Engineer: What surface of the target does the binder cover? The target is a three-helix bundle dimerization domain-containing protein from Amycolatopsis, and the binder is a nanobody.

Target sequence: MTDAHTIGDISSGQLEGRLAALTDRLARSYPAVPPDTVIRLVLNESGRFTYARVRSFVHILVERAARKQLDQRLTRS

Starting nanobody: EVQLVESGGGVVQPGGSLRLSCVASRITLENNIMAWYRQTPGNQRDWLATISSEGMKLYADSVKGRFTVSRDNAKNTVYLQMNSLRPEDTALYYCRDIDDGYWGQGTLVTVSS

Backbone model:
């Protein structure tokens, strides 16, 4: 393995599954936010971690970033 | 003018399958995030599934395992394969271009014995 993958890392398909579960969970947690805003946010944040050293943590980082932005959106409404 | 046109809706018995299509004109879908929604009278539109430009597929819990989103960029089309349909899946189904903000006009799916 020539890149930063470590023992226990996940495949791109497994990351996709985790991000899908995250999107559904966030859409339910923030019902006042338009669903396509949640979808776009998850996908945009996942792109920011394309080169993360450990893919198994990307969904955690995406969730943290997405929740901060969603919380800010609700306090601004 | 830009149009998203859904098709493939109809009447089907519980347990049946349908395949919806969403064909775009005057825009190329290849680089866009596309989604499927549905709506029943008196309710907000519910997100169902999304497919990214790279082919990442995301599903709401209510349809995971029963519905599959896909795209055919050569035909400028997005699909929703719906299996194991239930009466509660009866709704008007919409295609949405999330990046450009366009909605289709919807195709009706009725699941009834």
């Amino acid at each position: 393995m020539t890149d930063a993958h470590t023992i226990g890392d996940i495949s791109s398909g497994q990351l996709e599954g985790r991000l899908a579960a995250l999107t559904d969970r966030l859409a339910r947690s923030y019902p006042a936010v338009p669903p396509d805003t949640v979808i776009r946010l998850v996908l945009n944040e996942s792109g920011r971690f394309t080169y993360a050293r450990v893919r198994s943590f990307v969904h955690i980082l995406v969730e943290r970033a997405a929740r901060k932005q969603l919380d800010q959106r609700l306090t601004r409404s | 003018e830009v149009q998203l046109v859904e098709s493939g809706g109809g009447v089907v018995q519980p347990g049946g399958s349908l395949r919806l299509s969403c064909v775009a004109s005057r825009i190329t879908l290849e680089n866009n995030i596309m989604a499927w929604y549905r709506q029943t009278p008196g309710n907000q539109r519910d997100w169902l599934a999304t497919i990214s430009s790279e082919g990442m597929k995301l599903y709401a819990d209510s349809v995971k395992g029963r519905f599959t989103v896909s795209r055919d960029n050569a035909k400028n089309t997005v699909y929703l394969q719906m299996n194991s349909l239930r009466p509660e899946d009866t709704a008007l189904y919409y295609c949405r271009d999330i990046d450009d903000g366009y909605w289709g006009q919807g195709t009706l799916v009725t699941v009834s014995s």

Analyst: It covers a mostly helical face, where the target's nonpolar Leu19, Ile39 and Leu43 lie among its charged Glu16, Asp36 and Arg40. Numbering is sequential along each chain, not by an antibody scheme. All structures and outcomes here come from computation rather than experiment.

Engineer: Binder Lys57, in CDR2, makes a backbone hydrogen bond to target Glu16. Assume K57A is introduced. Is binding predicted to drop?

Analyst: Yes, it's predicted to drop, and the variant has no reliable placement. Alanine keeps the backbone, so the longer side chain may matter too.

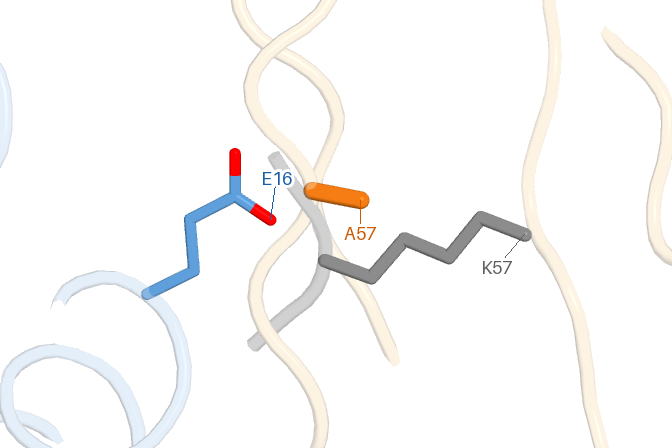
K57A beside target Glu16, with the old side chain gray, the new one orange and the target blue. Each close-up shows one of several predicted models, with close polar atoms joined by dashes; the text follows the consensus of the predictions, so the two can differ.

Engineer: Binder Ile98, in CDR3, rests against target Asp36, Ile39 and Arg40. Would I98D outcompete the parent sequence, our best so far?

Analyst: No, it's predicted to lose. No convincing pose emerges, but aspartate plausibly sacrifices nonpolar contact and repels target Asp36.

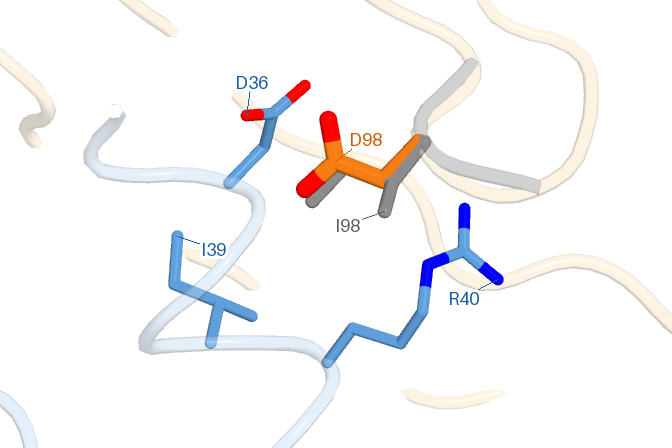
I98D laid onto the parent's pose, with target Asp36, Ile39 and Arg40.

Engineer: The binder's Thr50, in CDR2, sits against target Ile39. True or false: T50S changes binding very little.

Analyst: False; predicted binding improves, and this becomes the parent sequence. Serine only grazes target Ile39 and Leu43, so shedding threonine's methyl may relieve crowding.

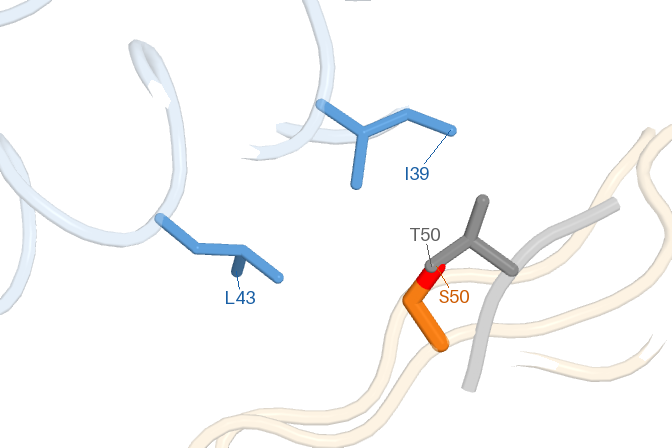
T50S with target Ile39 and Leu43.

Engineer: S50G removes that lightly touching side chain. If built, would this variant beat the parent sequence?

Analyst: Probably not; it's predicted to fall short, so serine stays. Glycine brushes only target Leu43, and among several shifts nearby, binder Ile98 loses target Ile39. Glycine may leave a gap or loosen the backbone.

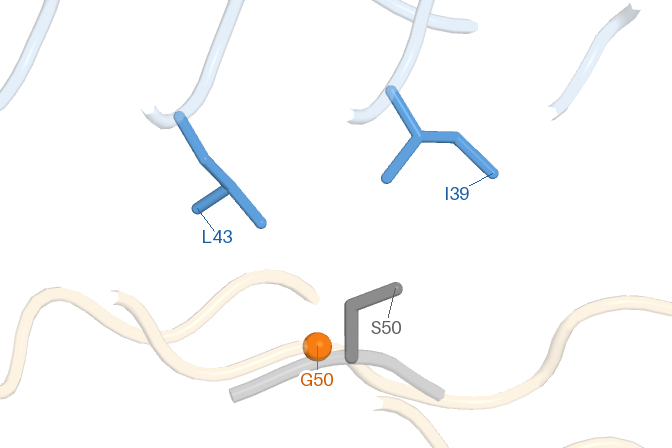
S50G with target Ile39 and Leu43.

Engineer: Suppose I98N replaces the binder isoleucine lying against target Asp36, Ile39 and Arg40. Is binding predicted to drop?

Analyst: Yes, it is. Asparagine keeps just a faint contact with target Arg40. Since it is neutral, the trouble with short polar residues here probably goes beyond charge.

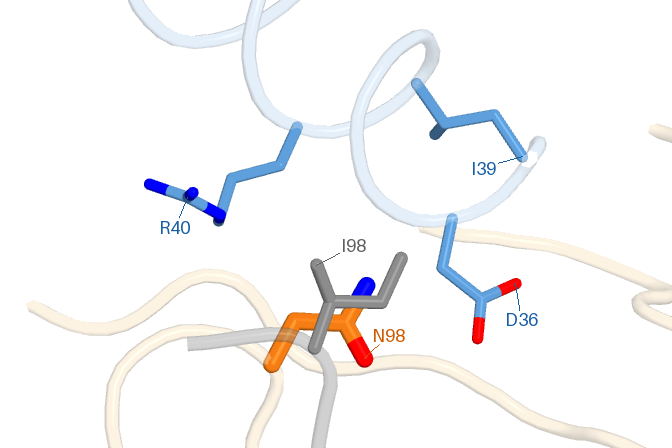
I98N with target Asp36, Ile39 and Arg40.

Engineer: Binder Gly55, in CDR2, scarcely reaches target Glu16. Would G55H outcompete the parent sequence?

Analyst: Plausibly not; they look evenly matched in the predictions, and glycine stays. Histidine also just skims that glutamate, suggesting a position at the interface's edge.

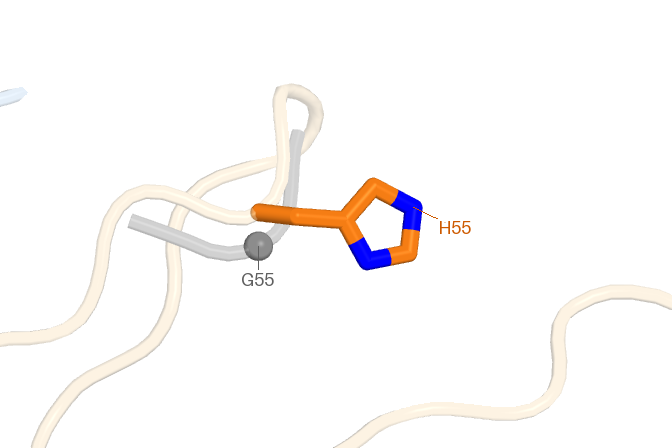
G55H, with no target residue close enough to draw.

Engineer: Binder Met56, in CDR2, lies across target Glu16, Leu19 and Leu43. True or false: M56K makes little difference.

Analyst: False; predicted binding deteriorates sharply, with no dependable pose. Lysine could in principle pair with the glutamate, but burying its charge against the leucines probably costs much more.

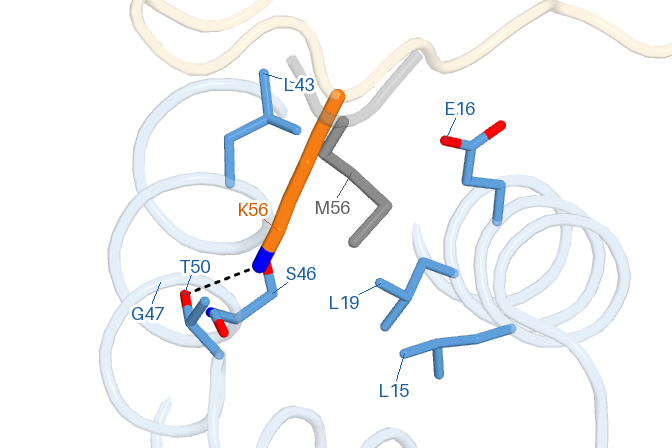
M56K with target residues including Leu15, Glu16, Leu19 and Leu43.

Engineer: Binder Ile33, in CDR1, contacts target Arg40 and Leu43. Assuming I33V were built, would it beat the parent sequence?

Analyst: Probably not; it's expected to bind less well. Valine keeps target Leu43 but loses Arg40, and binder Ile98 loses target Ile39. Isoleucine's extra carbon seems to supply useful reach.

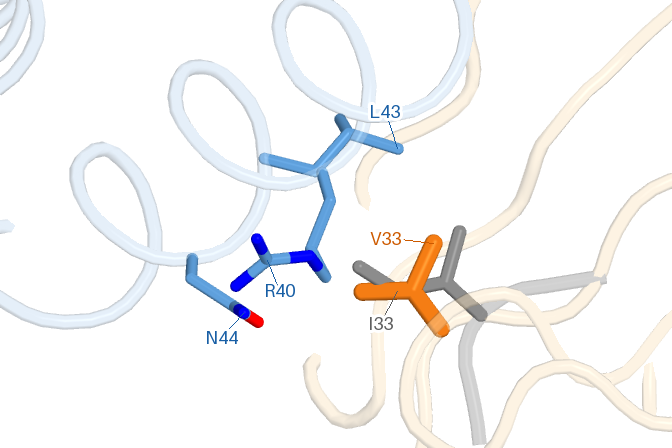
I33V with target Arg40, Leu43 and Asn44.

Engineer: Assume I98L is introduced, moving the branch point of the side chain that meets target Asp36, Ile39 and Arg40. Is binding predicted to drop?

Analyst: No, it's predicted to rise, and I98L joins T50S in the parent sequence. Leucine only brushes target Ile39 and Arg40, so its own contacts don't explain the gain. Binder Tyr37, in the framework, now leans on target Asp36, which may help.

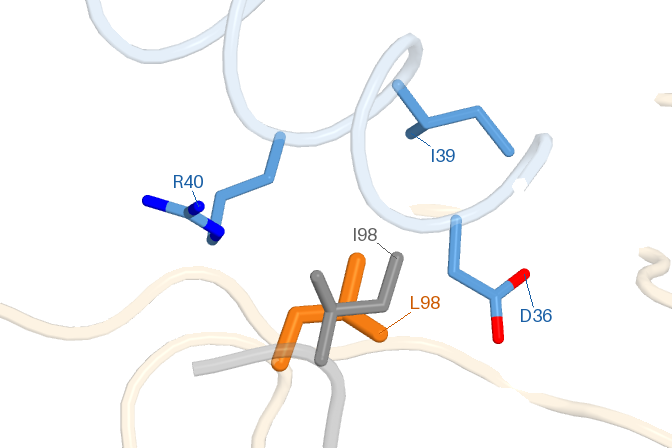
I98L with target Asp36, Ile39 and Arg40.

Engineer: Given that leucine's light contact with target Ile39 and Arg40, would L98M outcompete the new parent sequence?

Analyst: Yes, it's predicted to, and methionine is carried forward. It settles against target Asp36, Ile39 and Arg40, while binder Asp99 gains a salt bridge to that arginine. A flexible, unbranched chain may fit this surface while letting the neighboring charges meet.

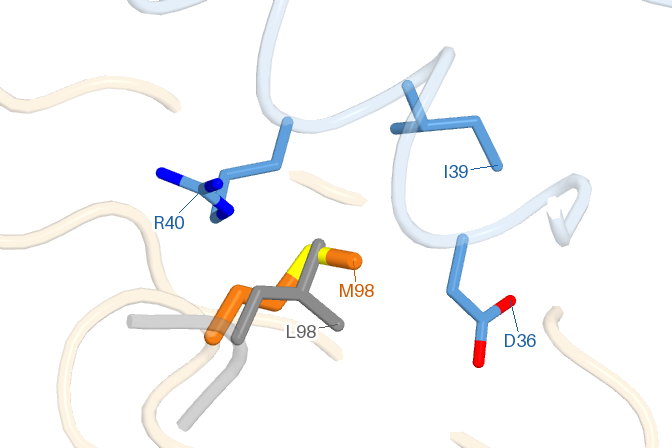
L98M with target Asp36, Ile39 and Arg40.

Engineer: Binder Ile33 still rests on target Arg40 and Leu43. True or false: I33P changes binding very little.

Analyst: False; computed binding deteriorates greatly. Proline merely grazes target Leu43 and Asn44. Binder Met56 loses target Leu43, binder Met98 loses target Asp36, and the new salt bridge disappears. Proline's ring may distort CDR1 and unsettle the neighboring loops.

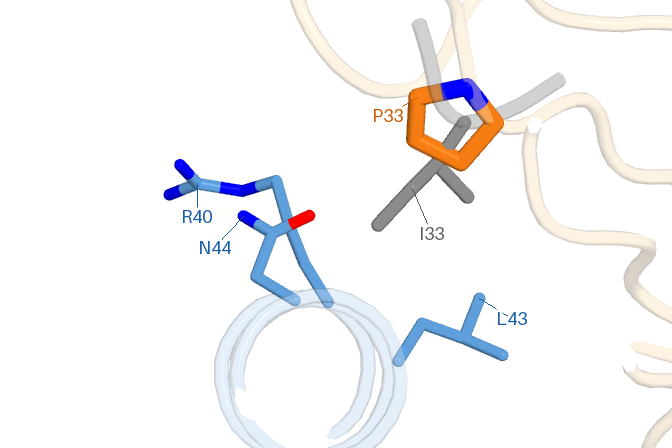
I33P with target Arg40, Leu43 and Asn44.

Engineer: Binder Leu58, in CDR2, nestles among target Leu19, Ala20 and Leu43. If L58Y were built, would it beat the parent sequence?

Analyst: Probably not; it's predicted to fall far short. It has no trustworthy pose, but this nonpolar spot is plausibly too tight for tyrosine's ring and hydroxyl.

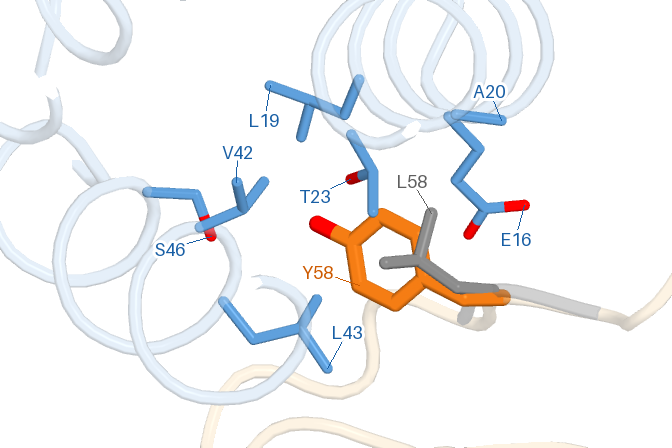
L58Y laid onto the parent's pose, with target residues including Leu19, Ala20 and Leu43.

Engineer: Suppose G55K is introduced where the binder's glycine skims target Glu16. Is binding predicted to drop?

Analyst: No, it's predicted to stay level, and the swap isn't kept. Lysine hardly touches the glutamate and forms no salt bridge, so it probably faces solvent. Binder Glu54 loses its contact with the target's Thr50 at no evident cost.

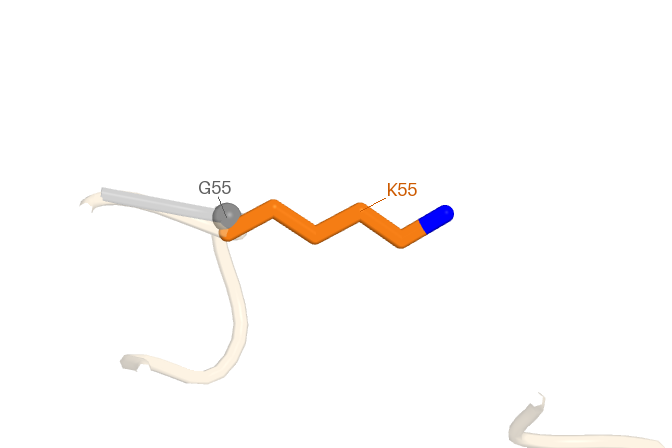
G55K, with no target residue near enough to show.

Engineer: Would L58W, replacing the binder leucine against target Leu19, Ala20 and Leu43, outcompete the parent sequence?

Analyst: No, it's predicted to lose by a wide margin, and it can't be placed reliably. Tryptophan is largely nonpolar, so together with tyrosine it points to a limit on size or shape.

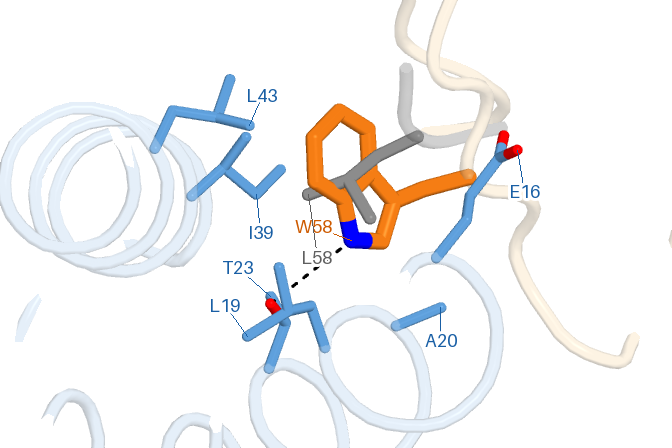
L58W with target residues including Leu19, Ala20, Thr23 and Leu43.

Engineer: Binder Lys57 has that backbone hydrogen bond to target Glu16. True or false: K57R changes binding very little.

Analyst: True, as modelled, so lysine stays. Arginine keeps the bond and adds both packing and a salt bridge with the glutamate. The cost of shedding water and fixing a flexible chain may cancel those gains.

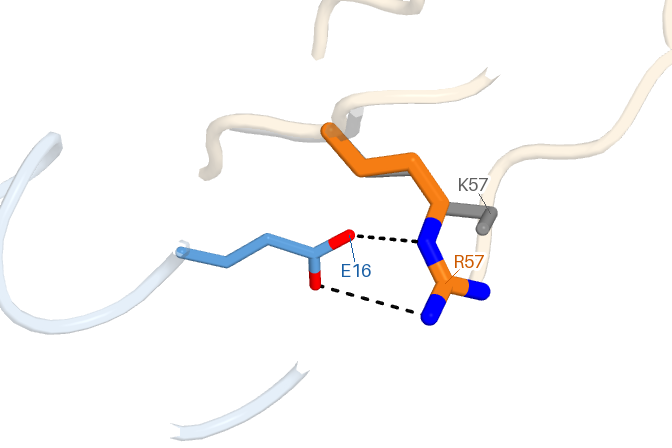
K57R with target Glu16.

Engineer: K57Y puts a ring in place of that same lysine beside target Glu16. If built, would it beat the parent sequence?

Analyst: Probably not; they're predicted to be even, and the parent is unchanged. Tyrosine lies against target Ser12 and Glu16, and binder Tyr59 takes over the backbone bond. However, binder Met56 loses target Glu16 and Leu19, and binder Ser52 loses target Leu43, so gains and losses may balance.

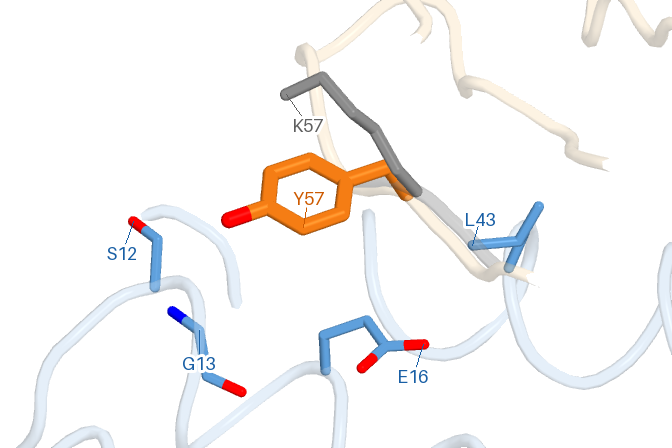
K57Y with target Ser12, Gly13, Glu16 and Leu43.

Engineer: Binder Ser50 lightly touches target Ile39 and Leu43. Assume S50A is introduced. Is binding predicted to drop?

Analyst: No, it's predicted to stay level, and serine is retained. Alanine makes the same light contacts, suggesting that small size matters more than the hydroxyl.

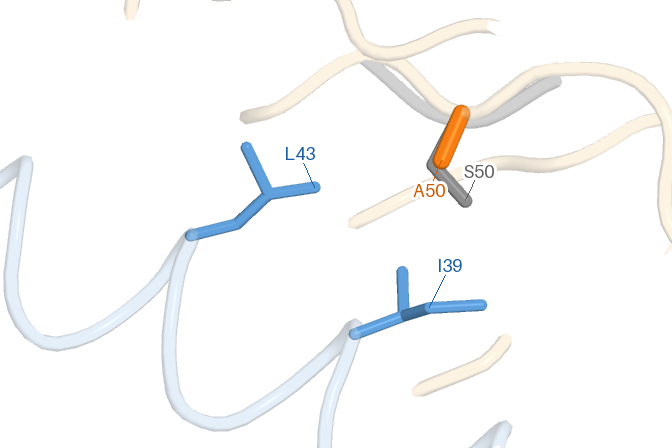
S50A with target Ile39 and Leu43.

Engineer: Which design comes out best overall?

Analyst: The one carrying T50S and I98M, the latter reached through leucine. It's predicted to bind far better than the starting nanobody, with moderate confidence in the modelled interface.

Final sequence: EVQLVESGGGVVQPGGSLRLSCVASRITLENNIMAWYRQTPGNQRDWLASISSEGMKLYADSVKGRFTVSRDNAKNTVYLQMNSLRPEDTALYYCRDMDDGYWGQGTLVTVSS

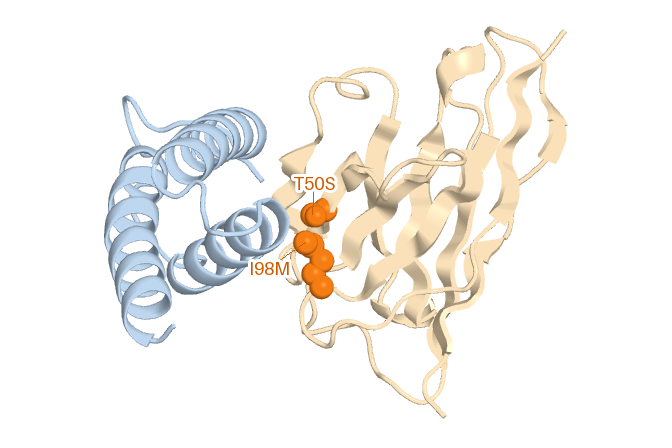
The whole final complex, with the target pale blue, the binder pale orange and the side chains from T50S and I98M as orange spheres.

Engineer: What does this target want from a binder?

Analyst: The predictions favor a closely fitted nonpolar center. Binder Met56 and Leu58 cover target Leu19 and Leu43, while binder Ile33 spans target Leu43 and Arg40. Binder position 98 favors a nonpolar chain over target Asp36, Ile39 and Arg40, with methionine ahead of leucine and leucine ahead of isoleucine. Binder position 50 favors serine or alanine, apparently for their size.

Polar contacts surround that center in the model. Binder Tyr37 and Arg96 engage target Asp36, and binder Asp99 pairs with target Arg40, though no swap tests them directly. Binder position 57 accepts lysine, arginine or tyrosine, all sizable, and position 55 tolerates histidine or lysine without benefit. Extra contacts at the margin don't necessarily improve predicted binding.

On the binder, the predictions argue most strongly against lysine at 56, bulky aromatics at 58 and proline at 33. They also disfavor short polar residues at 98, and trimming to valine at 33, glycine at 50 or alanine at 57.